# Side-chain swaps in a minibinder against a Pantoea 2'-5' RNA ligase superfamily protein

The target was a 2'-5' RNA ligase superfamily protein from Pantoea.

Target sequence: MELRHHLESIYAARSRQTLTQWQGANASSACTATKSFYPEHLYALTSGIRPSLNPAIIALLHELGALTAGDSRADIMHPDNFHVTFLPVTPAQYQRRETMPSTLSLEKAFNQSVKHRHLQVDMLRLVALPDQLLLAGVPDELAVTERALFWETLMSGEWREPLQERHAGKSSPPAFWHTTLLRYQAATLPASLRAFFIANQHQCYGSVQGTIRLAATTYNWSDVNFLTD

Starting minibinder: MSLEEFIEFLEEVKGRSFKNPEGTKKFKDFVVFLLRAKKQYKDILETSGDEEYKKAYKALFLLKLKQFRAFYEELKRND

Co-folded model of the target and the binder:
């Protein structure tokens, strides 16, 4: 089975699950969910790319902005903070950059595992979660291999516990190759964003690419300290 | 201009080509999108009991039709 077909199947299945949840849930009763707000000031250790945006993605972000204008529950990715995650390493748990543990062993694991340091994600498409819109695609195969090597290196060393905590104890890297376009502060997206997904779910938003870098970041990469070149 | 009038406009111009091949491709892609959206809207009207969702989809579809007409006029001026 080709990587493309596998990922397309997984992305489609997740959106189908979301569509079912939107239909089965009473949208009015699900509009307010008690939820811990993301700790926006805490740093996480992660890796990814900060790509240049193509016109389709720029237009997409502008369209989402217009659609949610005046809706304080919508948290849309700012174009300047747009990123695609390669591998998150820790939860958001560090109060300040100055009090973070030494990252030298993490940098060594990264340098050992991630030699090419390039990620290209093609055939970007929308994926719906109950309260989020993602942009997801098909990575180059070398990036997939290097993420798996990085994961295994981290799992065999001192970063195992934070990695397991970040990934809910899973034994392998996340399947998805994506960025979050929008998070909504309720259990489900409002009707306008649900309609947007239905209308646009077959659209292709092209490709992004960049150099994979380790970073200490806050929520939505609003503050970024790169740990590698 | 009503939703019906915008749909009639779409049907009238959907086969048009322009001198610029890239412009023609973008135009035809937009037509494919709108014809799919039209079919989806009809399906939503026939199968959904969610009035707020129906209104939201209609509003989005109408917005896209307005954008399509504006795009057509731009292509026509540059043709």
């Amino acid at each position: 089975m080709e990587l493309r077909h596998h990922l397309e199947s997984i992305y489609a299945a997740r959106s189908r699950q979301t569509l079912t949840q939107w239909q089965g849930a009473n949208a009015s009763s699900a509009c307010t969910a008690t939820k811990s707000f993301y700790p926006e000031h805490l740093y996480a250790l992660t890796s990814g790319i900060r790509p240049s945006l193509n016109p389709a993605i720029i237009a997409l972000l502008h369209e989402l902005g217009a659609l949610t204008a005046g809706d304080s529950r919508a948290d849309i990715m700012h174009p300047d903070n747009f990123h695609v995650t390669f591998l998150p390493v820790t939860p958001a748990q560090y109060q300040r950059r100055e009090t973070m543990p030494s990252t030298l062993s993490l940098e060594k694991a990264f340098n050992q595992s991630v030699k090419h340091r390039h990620l290209q994600v093609d055939m970007l498409r929308l994926v719906a979660l109950p309260d989020q819109l993602l942009l997801a695609g098909v990575p180059d195969e070398l990036a997939v291999t290097e993420r798996a090597l990085f994961w295994e290196t981290l799992m065999s060393g001192e970063w195992r516990e934070p990695l397991q905590e970040r990934h809910a104890g899973k034994s392998s890297p996340p399947a998805f190759w994506h960025t979050t376009l929008l998070r909504y502060q309720a259990a489900t997206l409002p009707a306008s964003l649900r309609a947007f997904f239905i209308a646009n779910q077959h659209q292709c938003y092209g490709s992004v690419q960049g150099t994979i870098r380790l970073a200490a970041t806050t929520y939505n990469w609003s503050d970024v300290n790169f740990l590698t070149d | 201009m009503s939703l019906e009038e915008f749909i009639e406009f779409l049907e009238e111009v959907k086969g048009r080509s322009f001198k610029n091949p890239e412009g023609t491709k973008k135009f035809k892609d937009f037509v494919v999108f709108l014809l799919r959206a039209k079919k989806q809207y009809k399906d939503i009207l026939e199968t959904s009991g969610d009035e707020e969702y129906k209104k939201a989809y209609k509003a989005l579809f109408l917005l896209k039709l307005k954008q399509f007409r504006a795009f057509y006029e731009e292509l026509k001026r540059n043709d």

All structures and binding outcomes here came from prediction, and none from measurement.

## Candidate 1: R36Q

With the R36Q swap, predicted binding was greatly reduced relative to the starting design, which remained the baseline. Arg36, on the binder's second helix, had rested against His202 in a target loop, and with glutamine the binder could not be placed reliably. Arginine has a long chain and a flat tip that can lie against a ring, so the shorter, neutral side chain may have been unable to make the same contact.

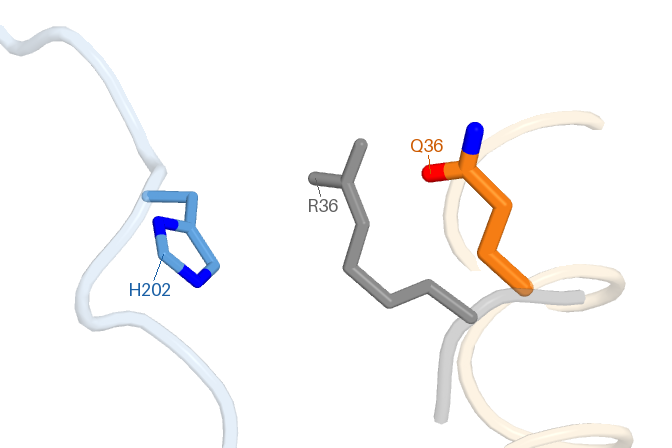
R36Q is shown with the old side chain in gray, the new one in orange and target His202 in blue. These views use one predicted model apiece and draw its polar contacts as dashes; the text counts only contacts that most of the models share.

## Candidate 2: F33Y

F33Y left predicted binding essentially unchanged and was not carried forward. Phe33, also on the binder's second helix, had touched target Ala199, Asn200 and Gln203. Tyrosine kept the last two contacts and formed a hydrogen bond to Asn200, but no longer met Ala199. The polar gain may have roughly offset the nonpolar loss.

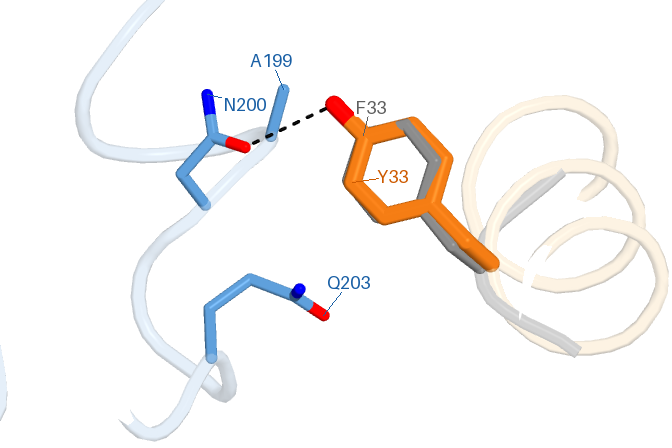
F33Y is shown beside target Ala199, Asn200 and Gln203.

## Candidate 3: F33D

The calculation strongly disfavored F33D, and the baseline kept Phe33. Without a ring to cover target Ala199, Asn200 and Gln203, no dependable model of the complex emerged. Aspartate is short and costly to remove from water. Since tyrosine had been tolerated, the site appeared to suit a broad, uncharged ring.

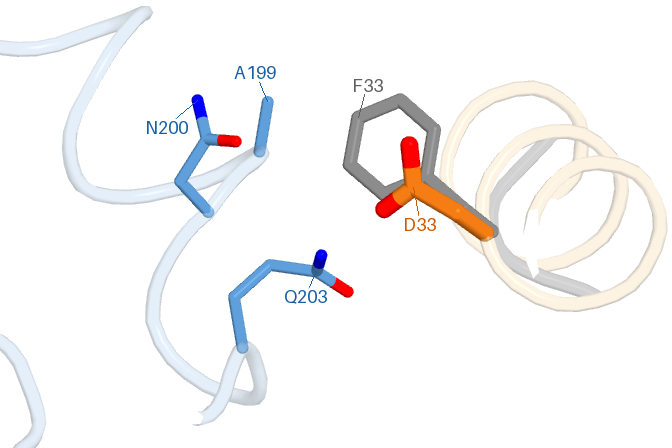
F33D is overlaid on the earlier design's pose, near target Ala199, Asn200 and Gln203.

## Candidate 4: E52I

E52I was far inferior by the score and was set aside. Glu52, on the binder's third helix, had only grazed target Ala191, yet the isoleucine candidate had no well-defined position on the target. Such a faint contact did not explain so large an effect.

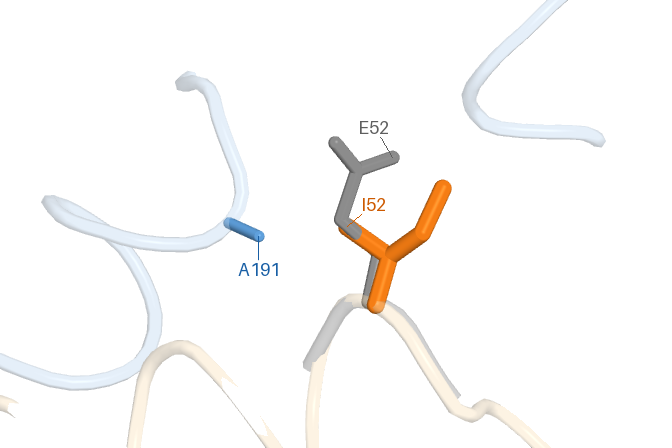
E52I is superimposed on the earlier design's pose, next to target Ala191.

## Candidate 5: E52W

Predicted binding was sharply reduced by E52W, so binder Glu52 stayed. Its glancing contact with target Ala191 again gave way to an uncertain complex. Two differently shaped hydrophobic residues had now fared alike, suggesting that this edge position preferred a charged or polar side chain, although the contacts did not show why.

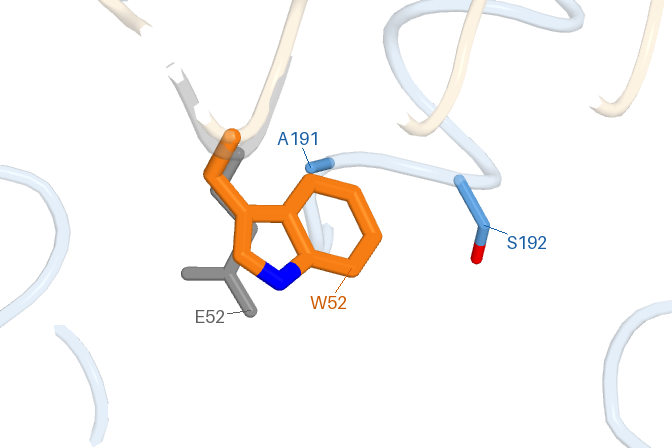
E52W is laid onto the earlier design's pose, with target Ala191 and Ser192.

## Candidate 6: K64E

The K64E swap was predicted to destabilize the complex severely and was dropped. Lys64, on the binder's third helix, had formed a salt bridge with target Glu63. After the charge reversal, the calculation found no convincing bound arrangement. The likely cause was that two negative groups would face each other where opposite charges had paired.

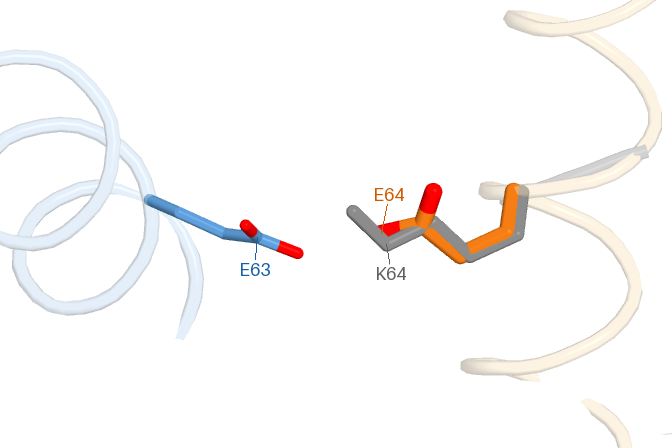
K64E is overlaid on the earlier design's pose, beside target Glu63.

## Candidate 7: Y57F

Y57F was superior by the score and became the baseline. Tyr57, on the binder's third helix, had lain against target Ala195, Ile198 and Ala199, and phenylalanine kept those partners. Elsewhere, binder Gln40 gained a hydrogen bond to the backbone of target Ile198.

The side chains in this target patch are nonpolar and offer a hydroxyl nothing to pair with. Removing that group may have lowered the cost of burying the ring, or let the binder settle enough for the new hydrogen bond to form.

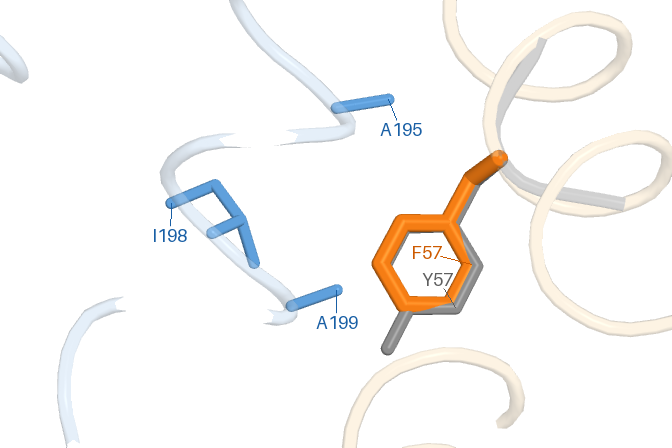
Y57F is shown against target Ala195, Ile198 and Ala199.

## Candidate 8: A56L

Made on the Phe57 baseline, A56L was heavily disfavored by the calculation and was not kept. Ala56, on the binder's third helix, had sat against target Ala191, whereas leucine left the binder's placement in doubt. Contact between two alanines implies a close approach of the chains, which probably left too little room for a larger side chain.

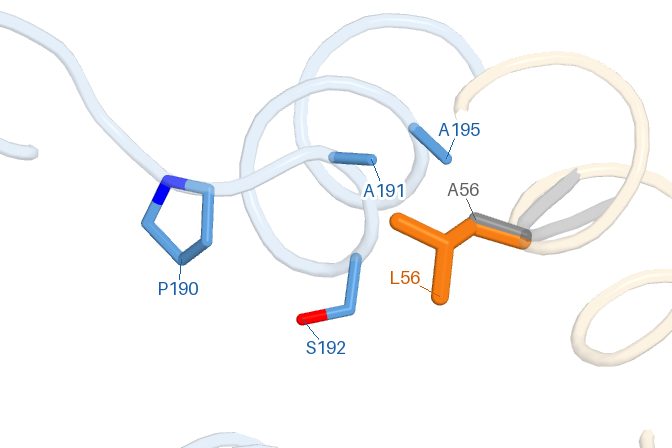
A56L is superimposed on the earlier design's pose, among target Pro190, Ala191, Ser192 and Ala195.

## Candidate 9: A37M

With A37M, predicted binding was greatly improved, and the swap joined Y57F in the baseline. Ala37, on the binder's second helix, had made no consistent contact with the target. Methionine reached target Ala199, which binder Phe33 and Phe57 also touched. Its long, flexible, nonpolar side chain plausibly filled a space near those rings and buried the target's methyl group more completely.

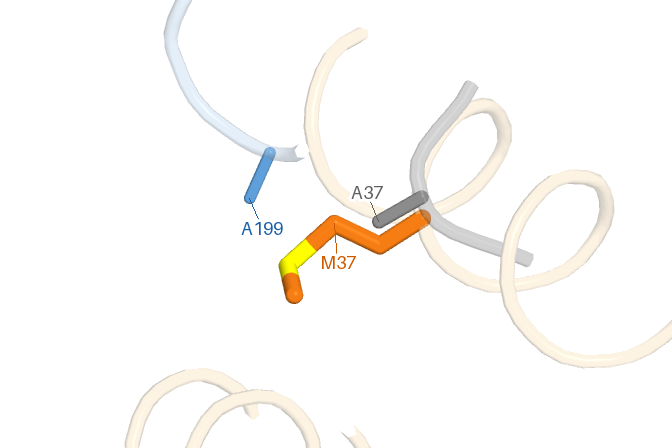
A37M is shown with target Ala199.

## Candidate 10: D29E

D29E was about level with the baseline by the score, so Asp29 was retained. Neither aspartate nor glutamate at this position on the binder's second helix made a lasting contact with the target. Lengthening a side chain away from the interface while keeping its charge apparently mattered little.

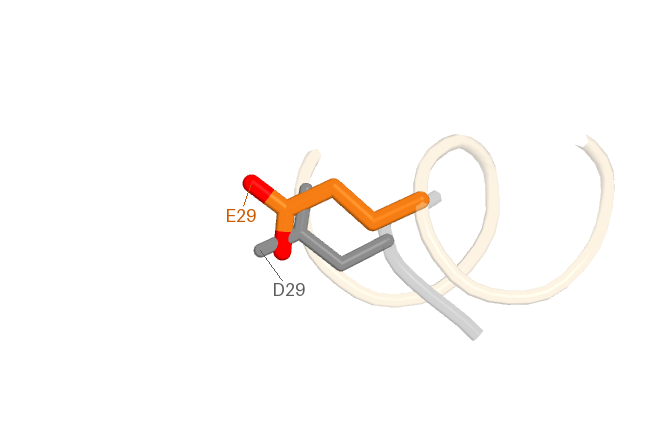
D29E is shown with no target residue close enough to be drawn.

## Candidate 11: F57V

The F57V candidate was far inferior by the score, leaving Phe57 in place. The binder's ring had spanned target Ala195, Ile198 and Ala199, and valine yielded no trustworthy complex. Nonpolar character alone seemed insufficient. Valine was probably too short to cover the patch that both tyrosine and phenylalanine had reached, and its branching near the backbone is also less suited to a helix.

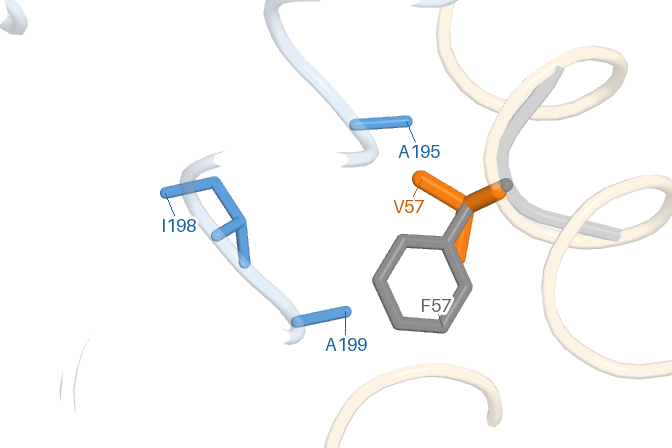
F57V is laid onto the earlier design's pose, facing target Ala195, Ile198 and Ala199.

## Candidate 12: A56E

A56E was predicted to destabilize the complex greatly and was discarded. Binder Ala56 had fitted against target Ala191, but with glutamate no clear binding position was found. A charged replacement had now fared as poorly as the nonpolar leucine, which pointed to size as the shared problem.

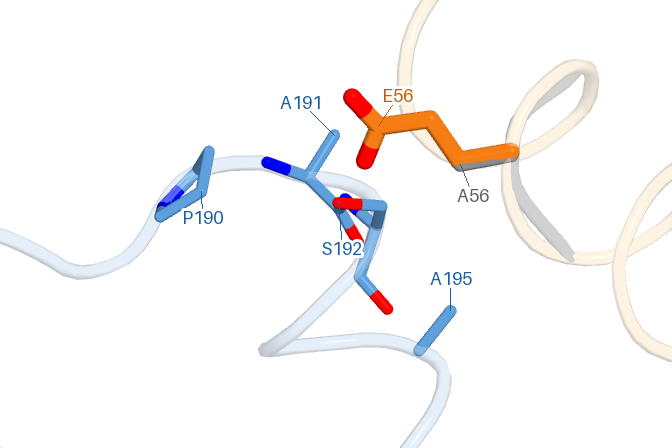
A56E is overlaid on the earlier design's pose, near target Pro190, Ala191, Ser192 and Ala195.

## Candidate 13: L60F

Predicted binding was much reduced with L60F, and the baseline kept Leu60. This leucine, on the binder's third helix, had nestled against target Phe196, while the phenylalanine candidate could not be positioned with confidence. Aromatic rings can pair well, but a larger, rigid ring may not have fitted the space available here.

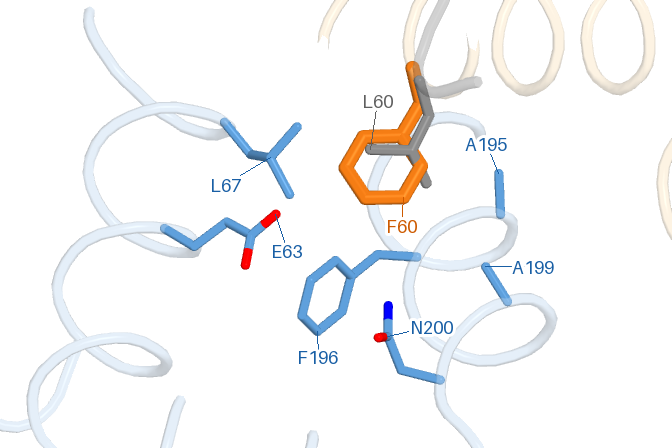
L60F is shown among target Glu63, Leu67, Ala195, Phe196, Ala199 and Asn200.

## Candidate 14: F33W

F33W was strongly disfavored by the calculation and went no further. Tryptophan kept the contact with target Gln203 and made a hydrogen bond to the backbone of Ala199, but lost phenylalanine's packing against Ala199 and Asn200. Binder Ala56 picked up a contact with target Ser192, while binder Gln40 stopped packing against target Ile198.

These distant changes suggested that the bulkier ring had shifted the binder. The added hydrogen bond apparently did not make up for the disturbed fit.

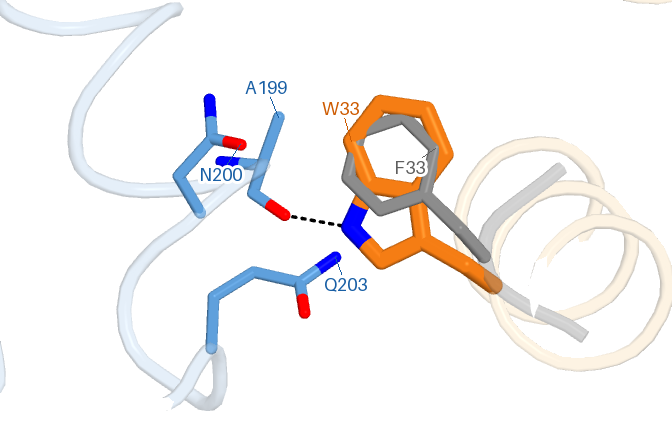
F33W is shown beside target Ala199, Asn200 and Gln203.

## Candidate 15: Y53L

The Y53L swap was predicted to stabilize the complex and entered the baseline alongside Y57F and A37M. Tyr53, on the binder's third helix, had contacted target Arg194 and Ala195. Leucine held both and also reached Ile198. Although smaller, its branched aliphatic end may have matched this part of the target helix more closely than a flat ring did.

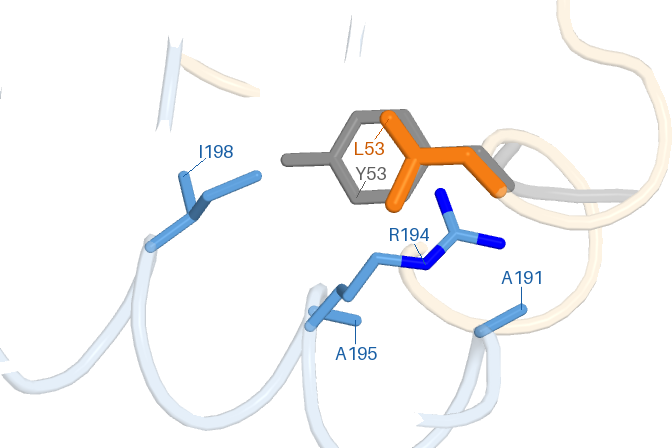
Y53L is shown with target Ala191, Arg194, Ala195 and Ile198.

## Candidate 16: L60I

The calculation had no real preference between L60I and the baseline, so Leu60 stayed. Isoleucine preserved the contact with target Phe196 and added Ala195, while binder Phe33 lost its contact with target Ala199. The changes may have cancelled out. Taken with L60F, this suggested that the site accepted aliphatic side chains of leucine's size with either branching pattern.

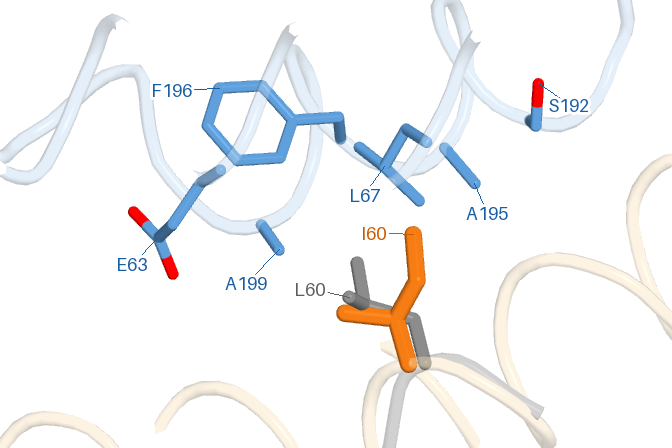
L60I is shown among target Glu63, Leu67, Ser192, Ala195, Phe196 and Ala199.

## Candidate 17: K64H

After K64H, predicted binding was effectively unchanged, and the swap was not adopted. Histidine replaced the salt bridge to target Glu63 with a hydrogen bond, and binder Phe33 again lost touch with target Ala199. Set beside K64E, the result implied that a hydrogen-bond donor could stand in for lysine, whereas a negative charge could not.

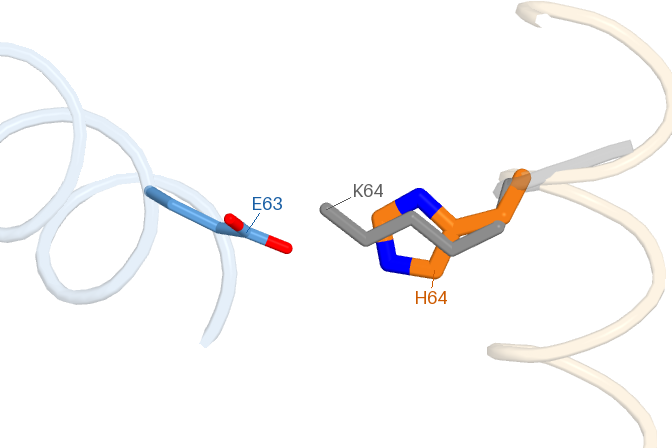
K64H is shown next to target Glu63.

## A37M, Y53L and Y57F together

The best design overall carried A37M, Y53L and Y57F. It was far superior to the starting design by the score, and its interface was predicted with confidence.

Final minibinder: MSLEEFIEFLEEVKGRSFKNPEGTKKFKDFVVFLLRMKKQYKDILETSGDEELKKAFKALFLLKLKQFRAFYEELKRND

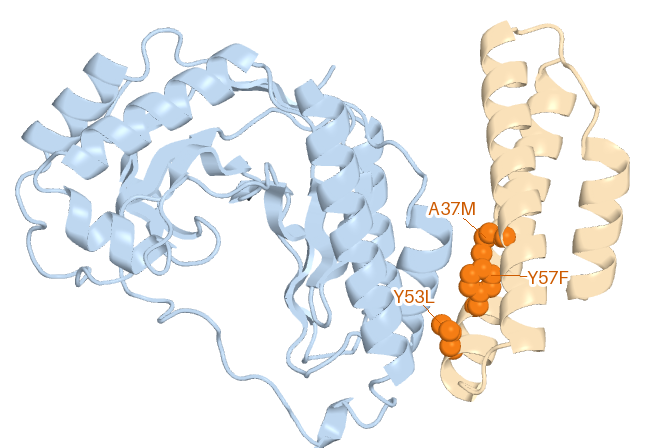
The whole final complex is shown with the target in pale blue, the binder in pale orange and the side chains that differ from the start as orange spheres.

The predictions favored a closely fitted nonpolar surface over target Ala195, Phe196, Ile198 and Ala199. On the binder, that meant methionine's reach at 37, leucine at 53, phenylalanine at 57, and leucine or isoleucine at 60. Flanking these, position 33 suited phenylalanine or tyrosine, and position 56 did best as a small alanine opposite target Ala191.

Around this core, the favored models paired binder Arg36 with target His202, and binder Lys64 or His64 with target Glu63. Binder Gln40 hydrogen-bonded to the backbone of target Ile198 and binder Asp50 formed a salt bridge with target Arg194, though neither position was varied.

The predictions argued against excess bulk at binder positions 33, 56 and 60, shorter side chains such as glutamine at 36 or valine at 57, acidic residues at 33, 56 or 64, and hydrophobic replacements for Glu52. They rewarded nonpolar side chains sized to the target's surface, with the surrounding polar contacts left intact.